A nanobody on a Uma2 family endonuclease: edits at the interface

The feature to notice first is a leucine in the middle of a target strand. Its backbone is free to pair with a binder loop, and its side chain offers a greasy surface beside that pairing. The target is a Uma2 family endonuclease from Micromonospora, and the binder is a nanobody. Nothing described here has been made or tested in a laboratory: the structures and the effects on binding are all computed.

Target sequence: MTAALHDEFPPPGEWTTDDLDRLPDDGRRRPELLDGNLLMSPSPTRLHQSIAGRLMAALEETCPADLDVTQGVEVRISRRRSFIPDLLVAELDASVRNPSQYRANEVLLVVEIVSEGSRSIDRVLKPALYAEADIPYFWRIETEAGIVVHAHKLDPVKQVYVEQARMTDGILLPEPWEMDIPLARITPRSR

Starting nanobody sequence: QVQLVESGGGPVEAGGSLRLSCAASGRTSDIILMAWFRQAPGKEREFLSVLLLSVAITSIADSVKGRFTMSRDPAKITVYLQMNGLKPEDTAVYYCAAVSRRNLGILSGSDDDYDWGQGTQVTVSS

In silico complex, binder last:
Amino acid sequence: MTAALHDEFPPPGEWTTDDLDRLPDDGRRRPELLDGNLLMSPSPTRLHQSIAGRLMAALEETCPADLDVTQGVEVRISRRRSFIPDLLVAELDASVRNPSQYRANEVLLVVEIVSEGSRSIDRVLKPALYAEADIPYFWRIETEAGIVVHAHKLDPVKQVYVEQARMTDGILLPEPWEMDIPLARITPRSR
Amino acid sequence: QVQLVESGGGPVEAGGSLRLSCAASGRTSDIILMAWFRQAPGKEREFLSVLLLSVAITSIADSVKGRFTMSRDPAKITVYLQMNGLKPEDTAVYYCAAVSRRNLGILSGSDDDYDWGQGTQVTVSS
Repeated sequence: MTAALHDEFPPPGEWTTDDLDRLPDDGRRRPELLDGNLLMSPSPTRLHQSIAGRLMAALEETCPADLDVTQGVEVRISRRRSFIPDLLVAELDASVRNPSQYRANEVLLVVEIVSEGSRSIDRVLKPALYAEADIPYFWRIETEAGIVVHAHKLDPVKQVYVEQARMTDGILLPEPWEMDIPLARITPRSR
Repeated sequence: QVQLVESGGGPVEAGGSLRLSCAASGRTSDIILMAWFRQAPGKEREFLSVLLLSVAITSIADSVKGRFTMSRDPAKITVYLQMNGLKPEDTAVYYCAAVSRRNLGILSGSDDDYDWGQGTQVTVSS
């Protein structure tokens, strides 16, 4: 972005989802929107992308017929707040419209795989904002010292996530649907 | 540019309380969020809490949940960290941090986005 384009962009802090839609699609990773501010994440590592892809496949194997698993699709919380979780699970009815973005009330689960460069945002701020948006389930996956899955469920009265499990051997959960995903299934090939 | 000045640190007995303050000056209208971190000797900087100014949402790290509370002065850009039930393990330099709007409102989403204060020492004795 150059100074010659500044008249076409909103003032700093006043970005909206309409402004996101006006950005050229040049094949670069789309920015997220944090209360009127663009949020650019570092490019993901090979390890991050490998875990995301393996988890996508594992979730699809047992995903209930009324749900859909996808990755890298925008969740539009408000006109000023929009995130792109690494994976999400949505209502199938929303997915059959082939959307470029989901509304928060169509999303059952968001998964964030933590990168080094976004640790405080991913660990604390995004969960609070997903919870405020009433998204029922949130997972944080840590990768630095092996794969650790922190699975959370929304307390809808307090609008906070409550950690259900911290899992190092795989994903063994009764909800959002019954899952038994061994660690090896989501662990990339060596190195 | 934003300048941050922490205060309220010092020695305290275990089980005691302290209230840290962080006063922001400079281009404070550009601040999006403010945060507290700490760093014990020989350890990595640890995230403690964040406040998103647009909607006054706070979040606290699990390690101090129930003991530490973050708040703000609504009349000015000053944030507080109320620390209760202090333990010797809480001994550290406590840092205030802020993320400000950049040109075009673009953020990298990393800890490099923060402007940092100089820190205030908290020393908890048994």

Residues are numbered sequentially along each chain, not by an antibody scheme. The leucine is target Leu38, with Asn37, Leu39 and Met40 alongside. In the starting model, CDR3 of the binder lies along this strand, with binder Gly105, Leu107 and Gly109 pairing with it backbone to backbone. Next to the strand is a helical patch containing target Ile121, Leu125 and Leu129, which faces binder Leu33 and Leu52. Target Pro12, Gly13 and Trp15 form a loop at the edge. Each mutant below is compared with the reference, meaning the best design so far, and edits are kept only when a mutant replaces it. Try guessing each result before reading on.

Mutant 1. The edits are R101Q and I106L, both in CDR3. Computed binding stays level, so the reference is unchanged. Arg101 packs against target Pro12 and Gly13, and Gln101 does the same without the charge. Ile106 and its replacement Leu106 both cover target Leu38. The two swaps preserve the contacts, which fits the flat result.

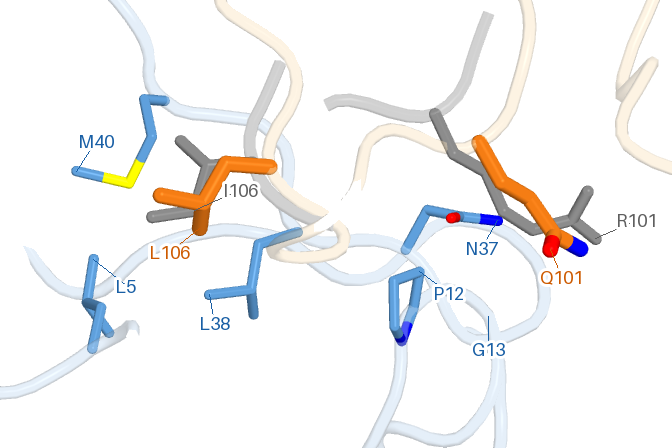
Close-up of R101Q and I106L near target Pro12, Gly13, Asn37 and Leu38, with old side chains gray, new ones orange and target residues blue. Here and below, any dashes link polar atoms that lie close in one sampled model; the description keeps to bonds found in a majority of the models.

Mutant 2. The edit is L104Q, in CDR3. It is predicted to bind more tightly and becomes the reference. Leu104 packs on target Phe9, while its backbone hydrogen-bonds to target Trp15. With Gln104 the backbone bond remains and the Phe9 contact goes. Perhaps a polar side chain is simply more at ease at this edge of the interface than a greasy one.

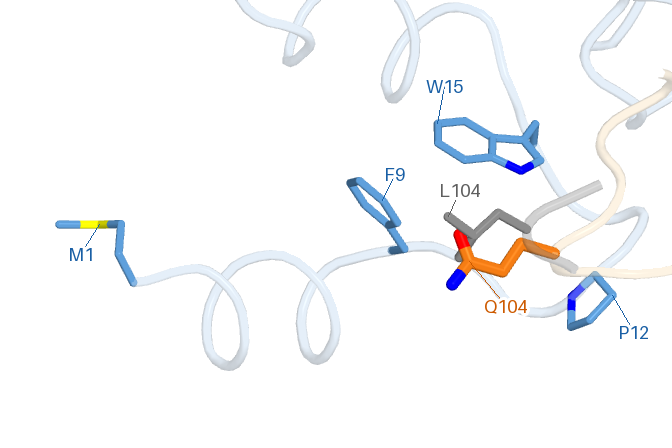
Close-up of L104Q near target Phe9, Pro12 and Trp15.

Mutant 3. The edits are S108G and D113Y, both in CDR3. The calculation strongly disfavors the pair, and the reference stands. Before the change, Ser108 only grazes target Met40 and Asp113 has no lasting contact. Afterward, neither residue has a dependable placement against the target. The contacts do not say why, and the two edits cannot be separated here.

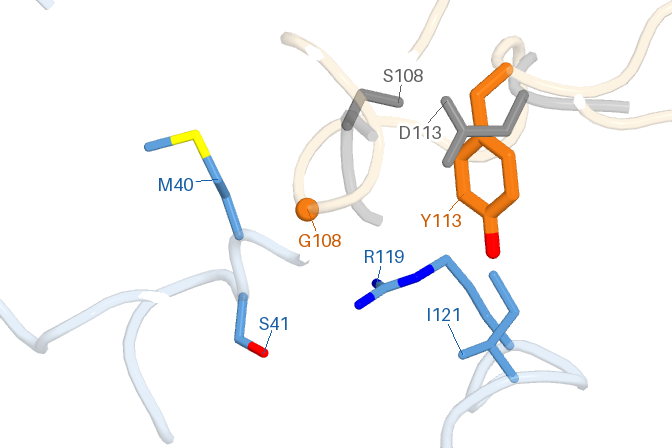
Close-up of S108G and D113Y near target Met40, Ser41, Arg119 and Ile121.

Mutant 4. The edit is G105W, in CDR3. Computed binding is essentially unchanged, and Gly105 stays. The glycine pairs through its backbone with target Leu38; Trp105 loses that pairing and only brushes the same leucine. Leu107 also lets go of target Asn37, while Leu52 gains target Leu34 and Ser54 packs against target Asp35. These gains and losses may roughly cancel.

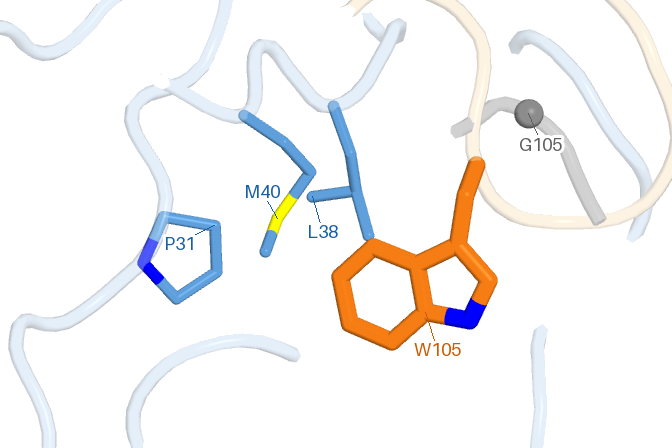
Close-up of G105W near target Pro31, Leu38 and Met40, with the old binder laid onto the new pose.

Mutant 5. The edit is Q104V, at the position that now holds glutamine. Computed binding drops sharply, so Gln104 remains. The backbone hydrogen bond from Gln104 to target Trp15 is gone, and the model finds no reliable position for Val104. Like the original leucine, valine is nonpolar, and both fare worse than glutamine, so polarity may matter here.

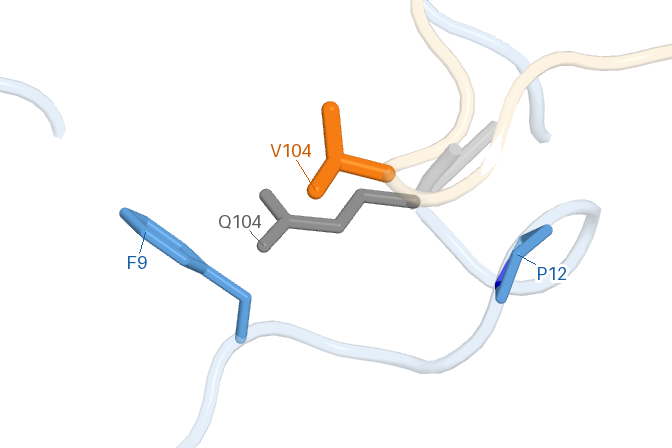
Close-up of Q104V near target Phe9 and Pro12.

Mutant 6. The edit is R101P, in CDR3. The prediction barely moves, and Arg101 is retained. Arginine rests on target Pro12 and Gly13; Pro101 leaves them and packs on target Asn37 instead. Since glutamine is also tolerated here, the position does not seem to depend on a positive charge.

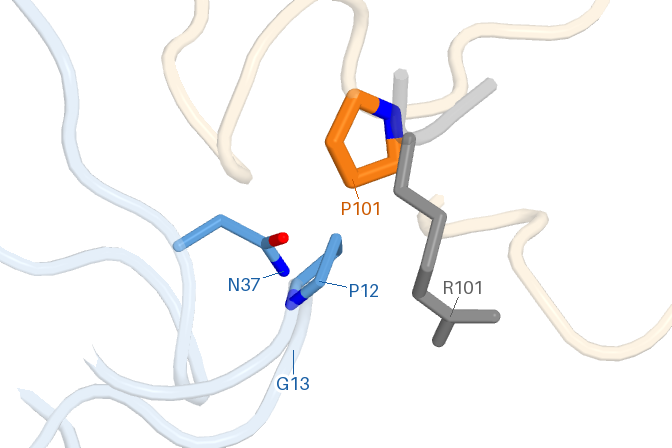
Close-up of R101P near target Pro12, Gly13 and Asn37.

Mutant 7. The edit is G109K, in CDR3. It comes out on a par with the reference and is not adopted. Gly109 has no steady contact in the current reference. Lys109 forms salt bridges with target Glu32 and Asp122, packs on Leu39 and Ser41, and hydrogen-bonds to Ser41, yet it also sits near target Lys126. Repulsion between the two lysines may offset part of the gain.

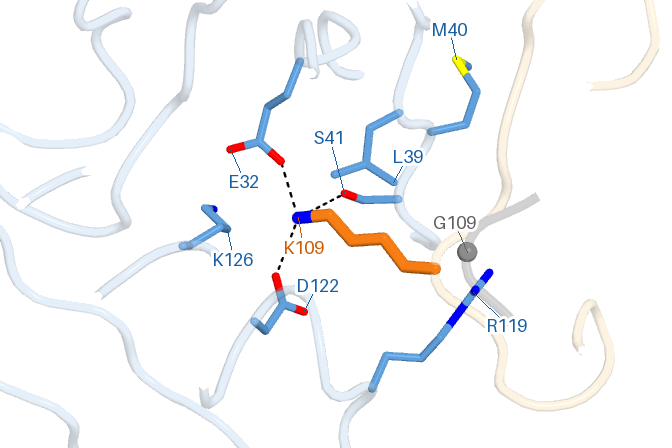
Close-up of G109K near target Glu32, Leu39, Ser41, Asp122 and Lys126.

Mutant 8. The edit is L52I, in CDR2. Computed binding falls heavily, and Leu52 stays. Oddly, Ile52 keeps both of leucine's partners, target Leu125 and Leu129. Leu33 even gains Leu125, though Arg101 moves close to target Arg80, a like charge. The contacts do not account for so large a loss.

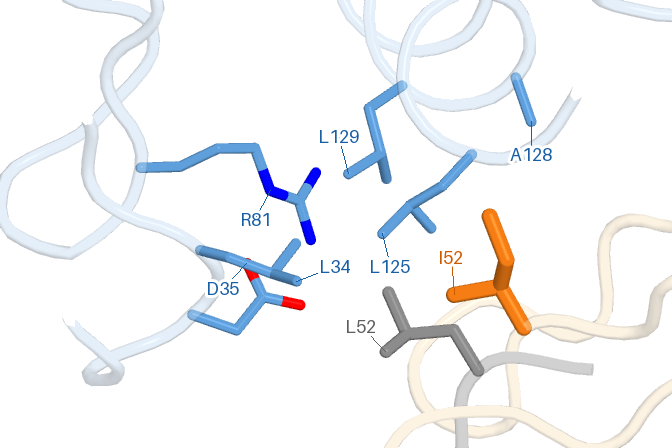
Close-up of L52I near target Leu34, Asp35, Leu125 and Leu129.

Mutant 9. The edits are I32V, in CDR1, and G105W, in CDR3. Together they leave the prediction about where it was, and neither is carried forward. Val32 packs on target Asn37 just as Ile32 does. Trp105 now covers target Leu38 and Met40, but the backbone pairing is lost, along with the Gln104 bond to Trp15 and the Ile106 contact with Leu38. Again, gains may balance losses.

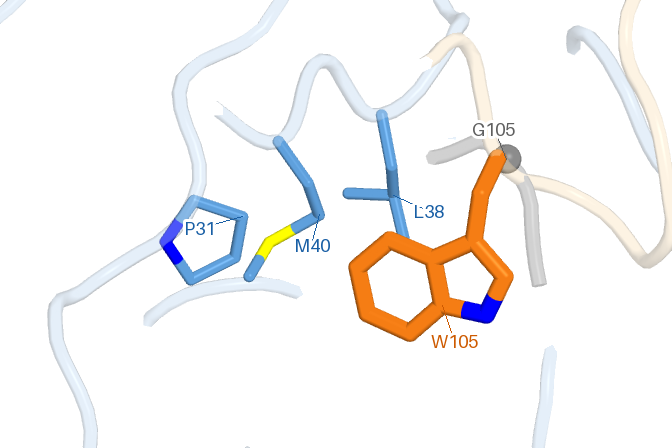
Close-up of G105W, made together with I32V, near target Pro31, Leu38 and Met40, with the old binder laid onto the new pose.

Mutant 10. The edits are L52Y and I57N, both in CDR2. The pair is predicted to bind far more weakly, so both original residues stay. Tyr52 keeps target Leu125 and Leu129 and adds Leu34, while Asn57 exchanges packing on target Glu132 for a hydrogen bond. On paper the contacts look healthy, so they do not explain the fall, nor do they show which edit causes it.

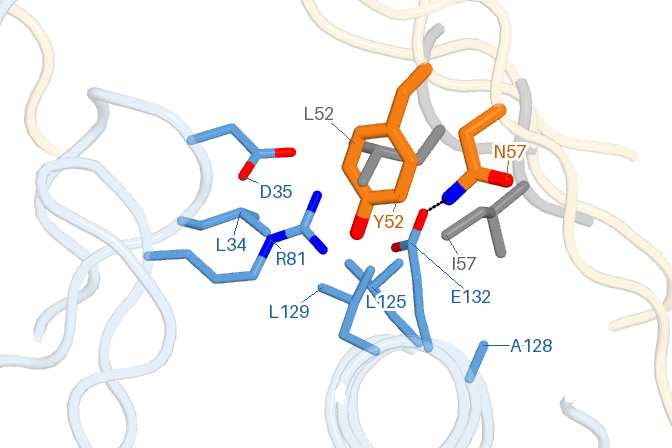
Close-up of L52Y and I57N near target Leu34, Leu125, Leu129 and Glu132.

Mutant 11. The edit is G109L, in CDR3. The calculation favors it, and Leu109 enters the reference. Where glycine has no steady contact, leucine packs on target Leu39 and Arg119, and neighboring Ser108 gains a backbone hydrogen bond to Arg119. A likely reason is the added nonpolar surface next to Leu39.

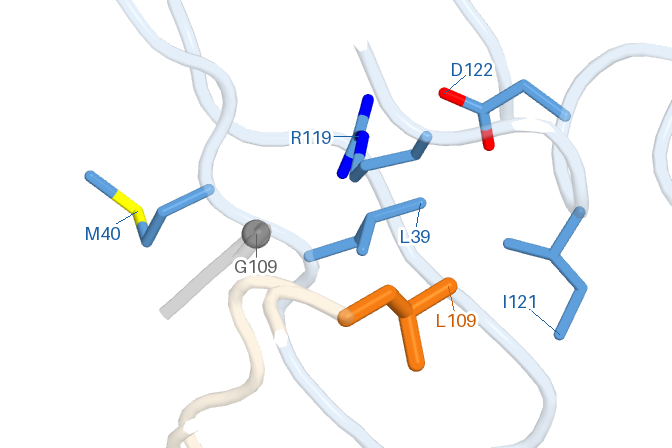
Close-up of G109L near target Leu39, Met40, Arg119 and Asp122.

Mutant 12. The edit is L109V, at the same position. Computed binding goes down, and Leu109 is kept. Val109 still touches target Arg119 but not Leu39, which Leu107 now covers instead. Arg101 gains a hydrogen bond to Asn37, and Ile57 loses Glu132. With contacts shifting both ways, the cause stays open.

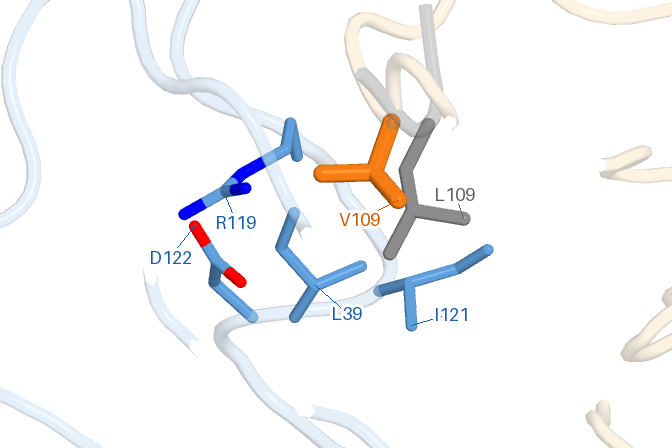
Close-up of L109V near target Leu39, Arg119, Ile121 and Asp122.

Mutant 13. The edit is L33W, in CDR1. It is predicted to bind more weakly, and Leu33 remains. Leucine packs on target Ile121; tryptophan reaches Leu34, Leu39, Ile121 and Leu125. That is broader contact, but the Ser108 backbone bond to Arg119 disappears. The larger side chain may disturb its surroundings more than its extra contacts repay.

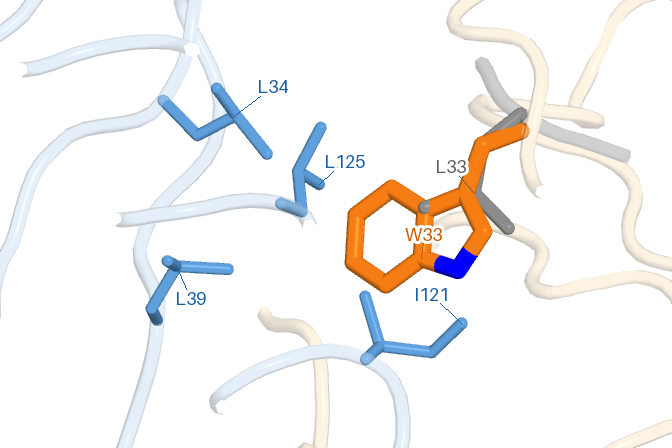
Close-up of L33W near target Leu34, Leu39, Ile121 and Leu125.

Mutant 14. The edit is L109F, in CDR3. There is no real change in computed binding, and the reference keeps leucine. Leu109 packs on target Leu39 and Arg119, whereas Phe109 keeps Leu39, leaves Arg119 and picks up Leu34 and Ile121. One nonpolar side chain replaces another, which may be why little changes.

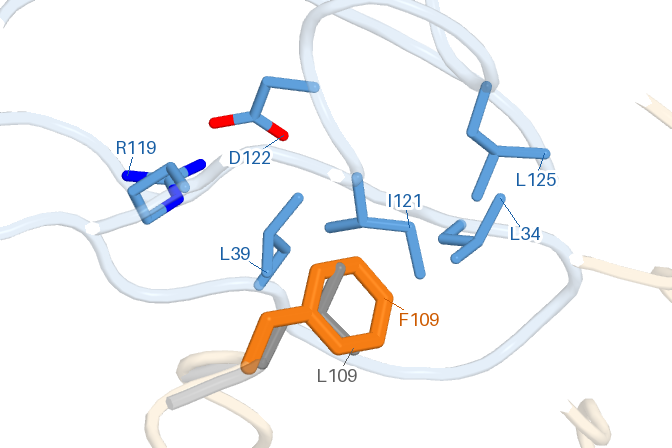
Close-up of L109F near target Leu34, Leu39, Arg119 and Ile121.

Mutant 15. The edits are L52K, in CDR2, and I106T, in CDR3. Computed binding collapses, and neither is kept. Leu52 sits on target Leu125 and Leu129, and Ile106 on Leu38; in the mutant, neither new residue is placed with any confidence. A charged lysine would be expected to suit a leucine-lined patch poorly, but the edits came together and the blame cannot be divided.

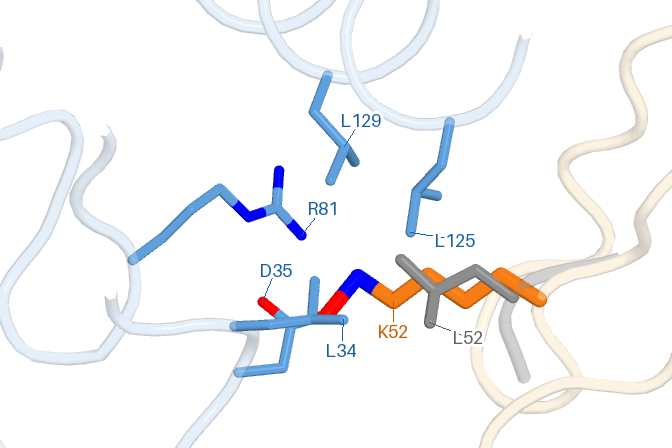
Close-up of L52K, made together with I106T, near target Leu34, Asp35, Leu125 and Leu129.

Mutant 16. The edits are S108G and L109N, both in CDR3. The result is a near tie, so the reference stands. Gly108 keeps the backbone hydrogen bond to target Arg119, but Asn109 makes only slight contact with Met40 and Arg119. Leu107 loses Asn37 and its backbone pairing with Met40, while Phe37 gains Ser120, Ile106 gains Met40, and Arg101 hydrogen-bonds to Asn37. New contacts elsewhere may compensate.

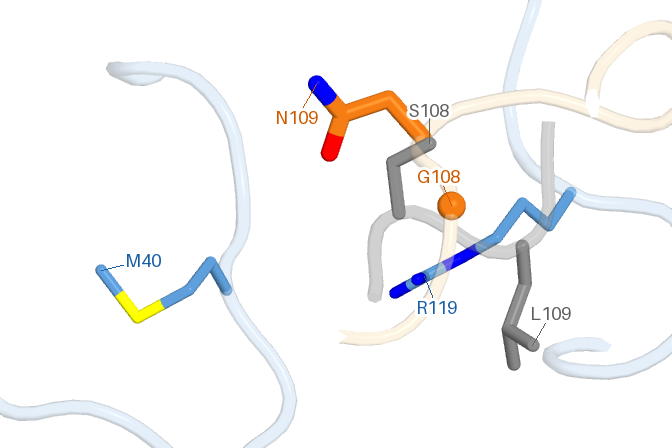
Close-up of L109N and S108G near target Met40 and Arg119, with the old binder laid onto the new pose.

Mutant 17. The edits are I32V, in CDR1, and I57L, in CDR2. The pair is predicted to bind more tightly, and both join the reference. Val32 keeps target Asn37. Residue 57 moves from packing on Glu132 to packing on Leu129, a better match for a nonpolar side chain. The bond from Ser108 to Arg119 and a salt bridge from Asp62 to target Arg140 are lost, so the gain is not free of cost, and neither edit can claim it alone.

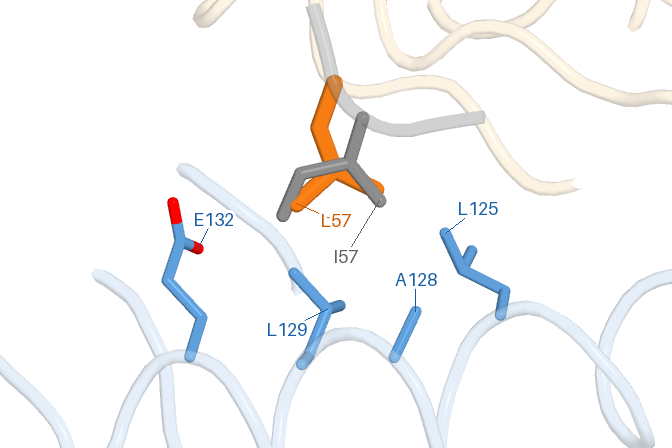
Close-up of I57L, made together with I32V, near target Leu125, Ala128, Leu129 and Glu132.

Mutant 18. The edits are S110D and Y114L, both in CDR3. Computed binding goes up, and both are carried forward. Ser110 has no steady contact; Asp110 lightly touches target Ser118 and Arg119, where its negative charge may suit the arginine. Tyr114 and Leu114 both pack on target Ile121. How much each edit contributes is unknown.

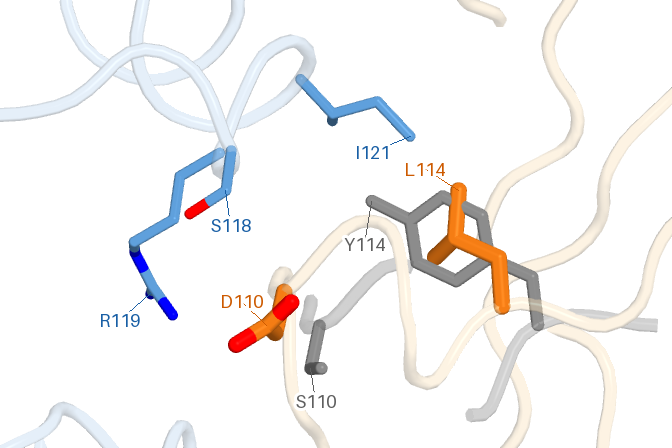
Close-up of Y114L and S110D near target Ser118, Arg119 and Ile121.

This last mutant is the best design overall, and its computed binding is far better than that of the start. It carries I32V, I57L, L104Q, G109L, S110D and Y114L.

Final nanobody sequence: QVQLVESGGGPVEAGGSLRLSCAASGRTSDIVLMAWFRQAPGKEREFLSVLLLSVALTSIADSVKGRFTMSRDPAKITVYLQMNGLKPEDTAVYYCAAVSRRNQGILSLDDDDLDWGQGTQVTVSS

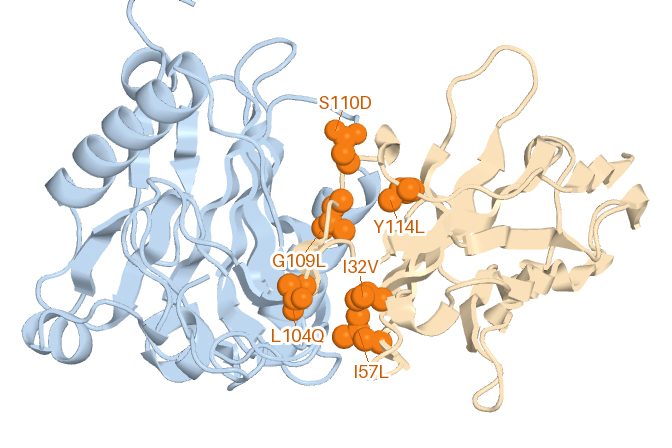
The whole final complex, with the target pale blue, the binder pale orange and the side chains that differ from the start shown as orange spheres.

What does this target want from a binder? The predictions favor a CDR3 that runs along the Asn37 to Met40 strand, with binder Leu107 pairing backbone to backbone with Leu38 and Met40, and nonpolar side chains at 106 and 107 covering the strand. They also favor a greasy surface against the helical patch: leucine at 33, 52 and 114 in the final design, with leucine at 57 nearby.

Position 52 looks the least forgiving. Isoleucine alone costs a great deal, and tyrosine and lysine each appear in pairs that fail badly, so leucine is the safe choice even though the contacts do not show why. At 33, tryptophan gains contacts and still loses predicted strength, a reminder that more contact is not always better.

At 104, glutamine is favored over leucine and strongly over valine. At 109, leucine improves on glycine and phenylalanine matches it, while valine is worse; asparagine also holds level, but only alongside S108G, so a greasy residue is a preference there and not a rule. Position 101 tolerates arginine, glutamine or proline, and tryptophan at 105 brings no gain. Near Arg119 and Ser120, acidic residues look promising: in the final model Asp111 hydrogen-bonds to Ser120, while the value of Asp110 itself remains unproven.

The predictions advise against altering Leu52, putting a nonpolar residue at 104, or pairing S108G with D113Y. S108G is tolerated beside L109N, which casts more suspicion on D113Y without settling the matter.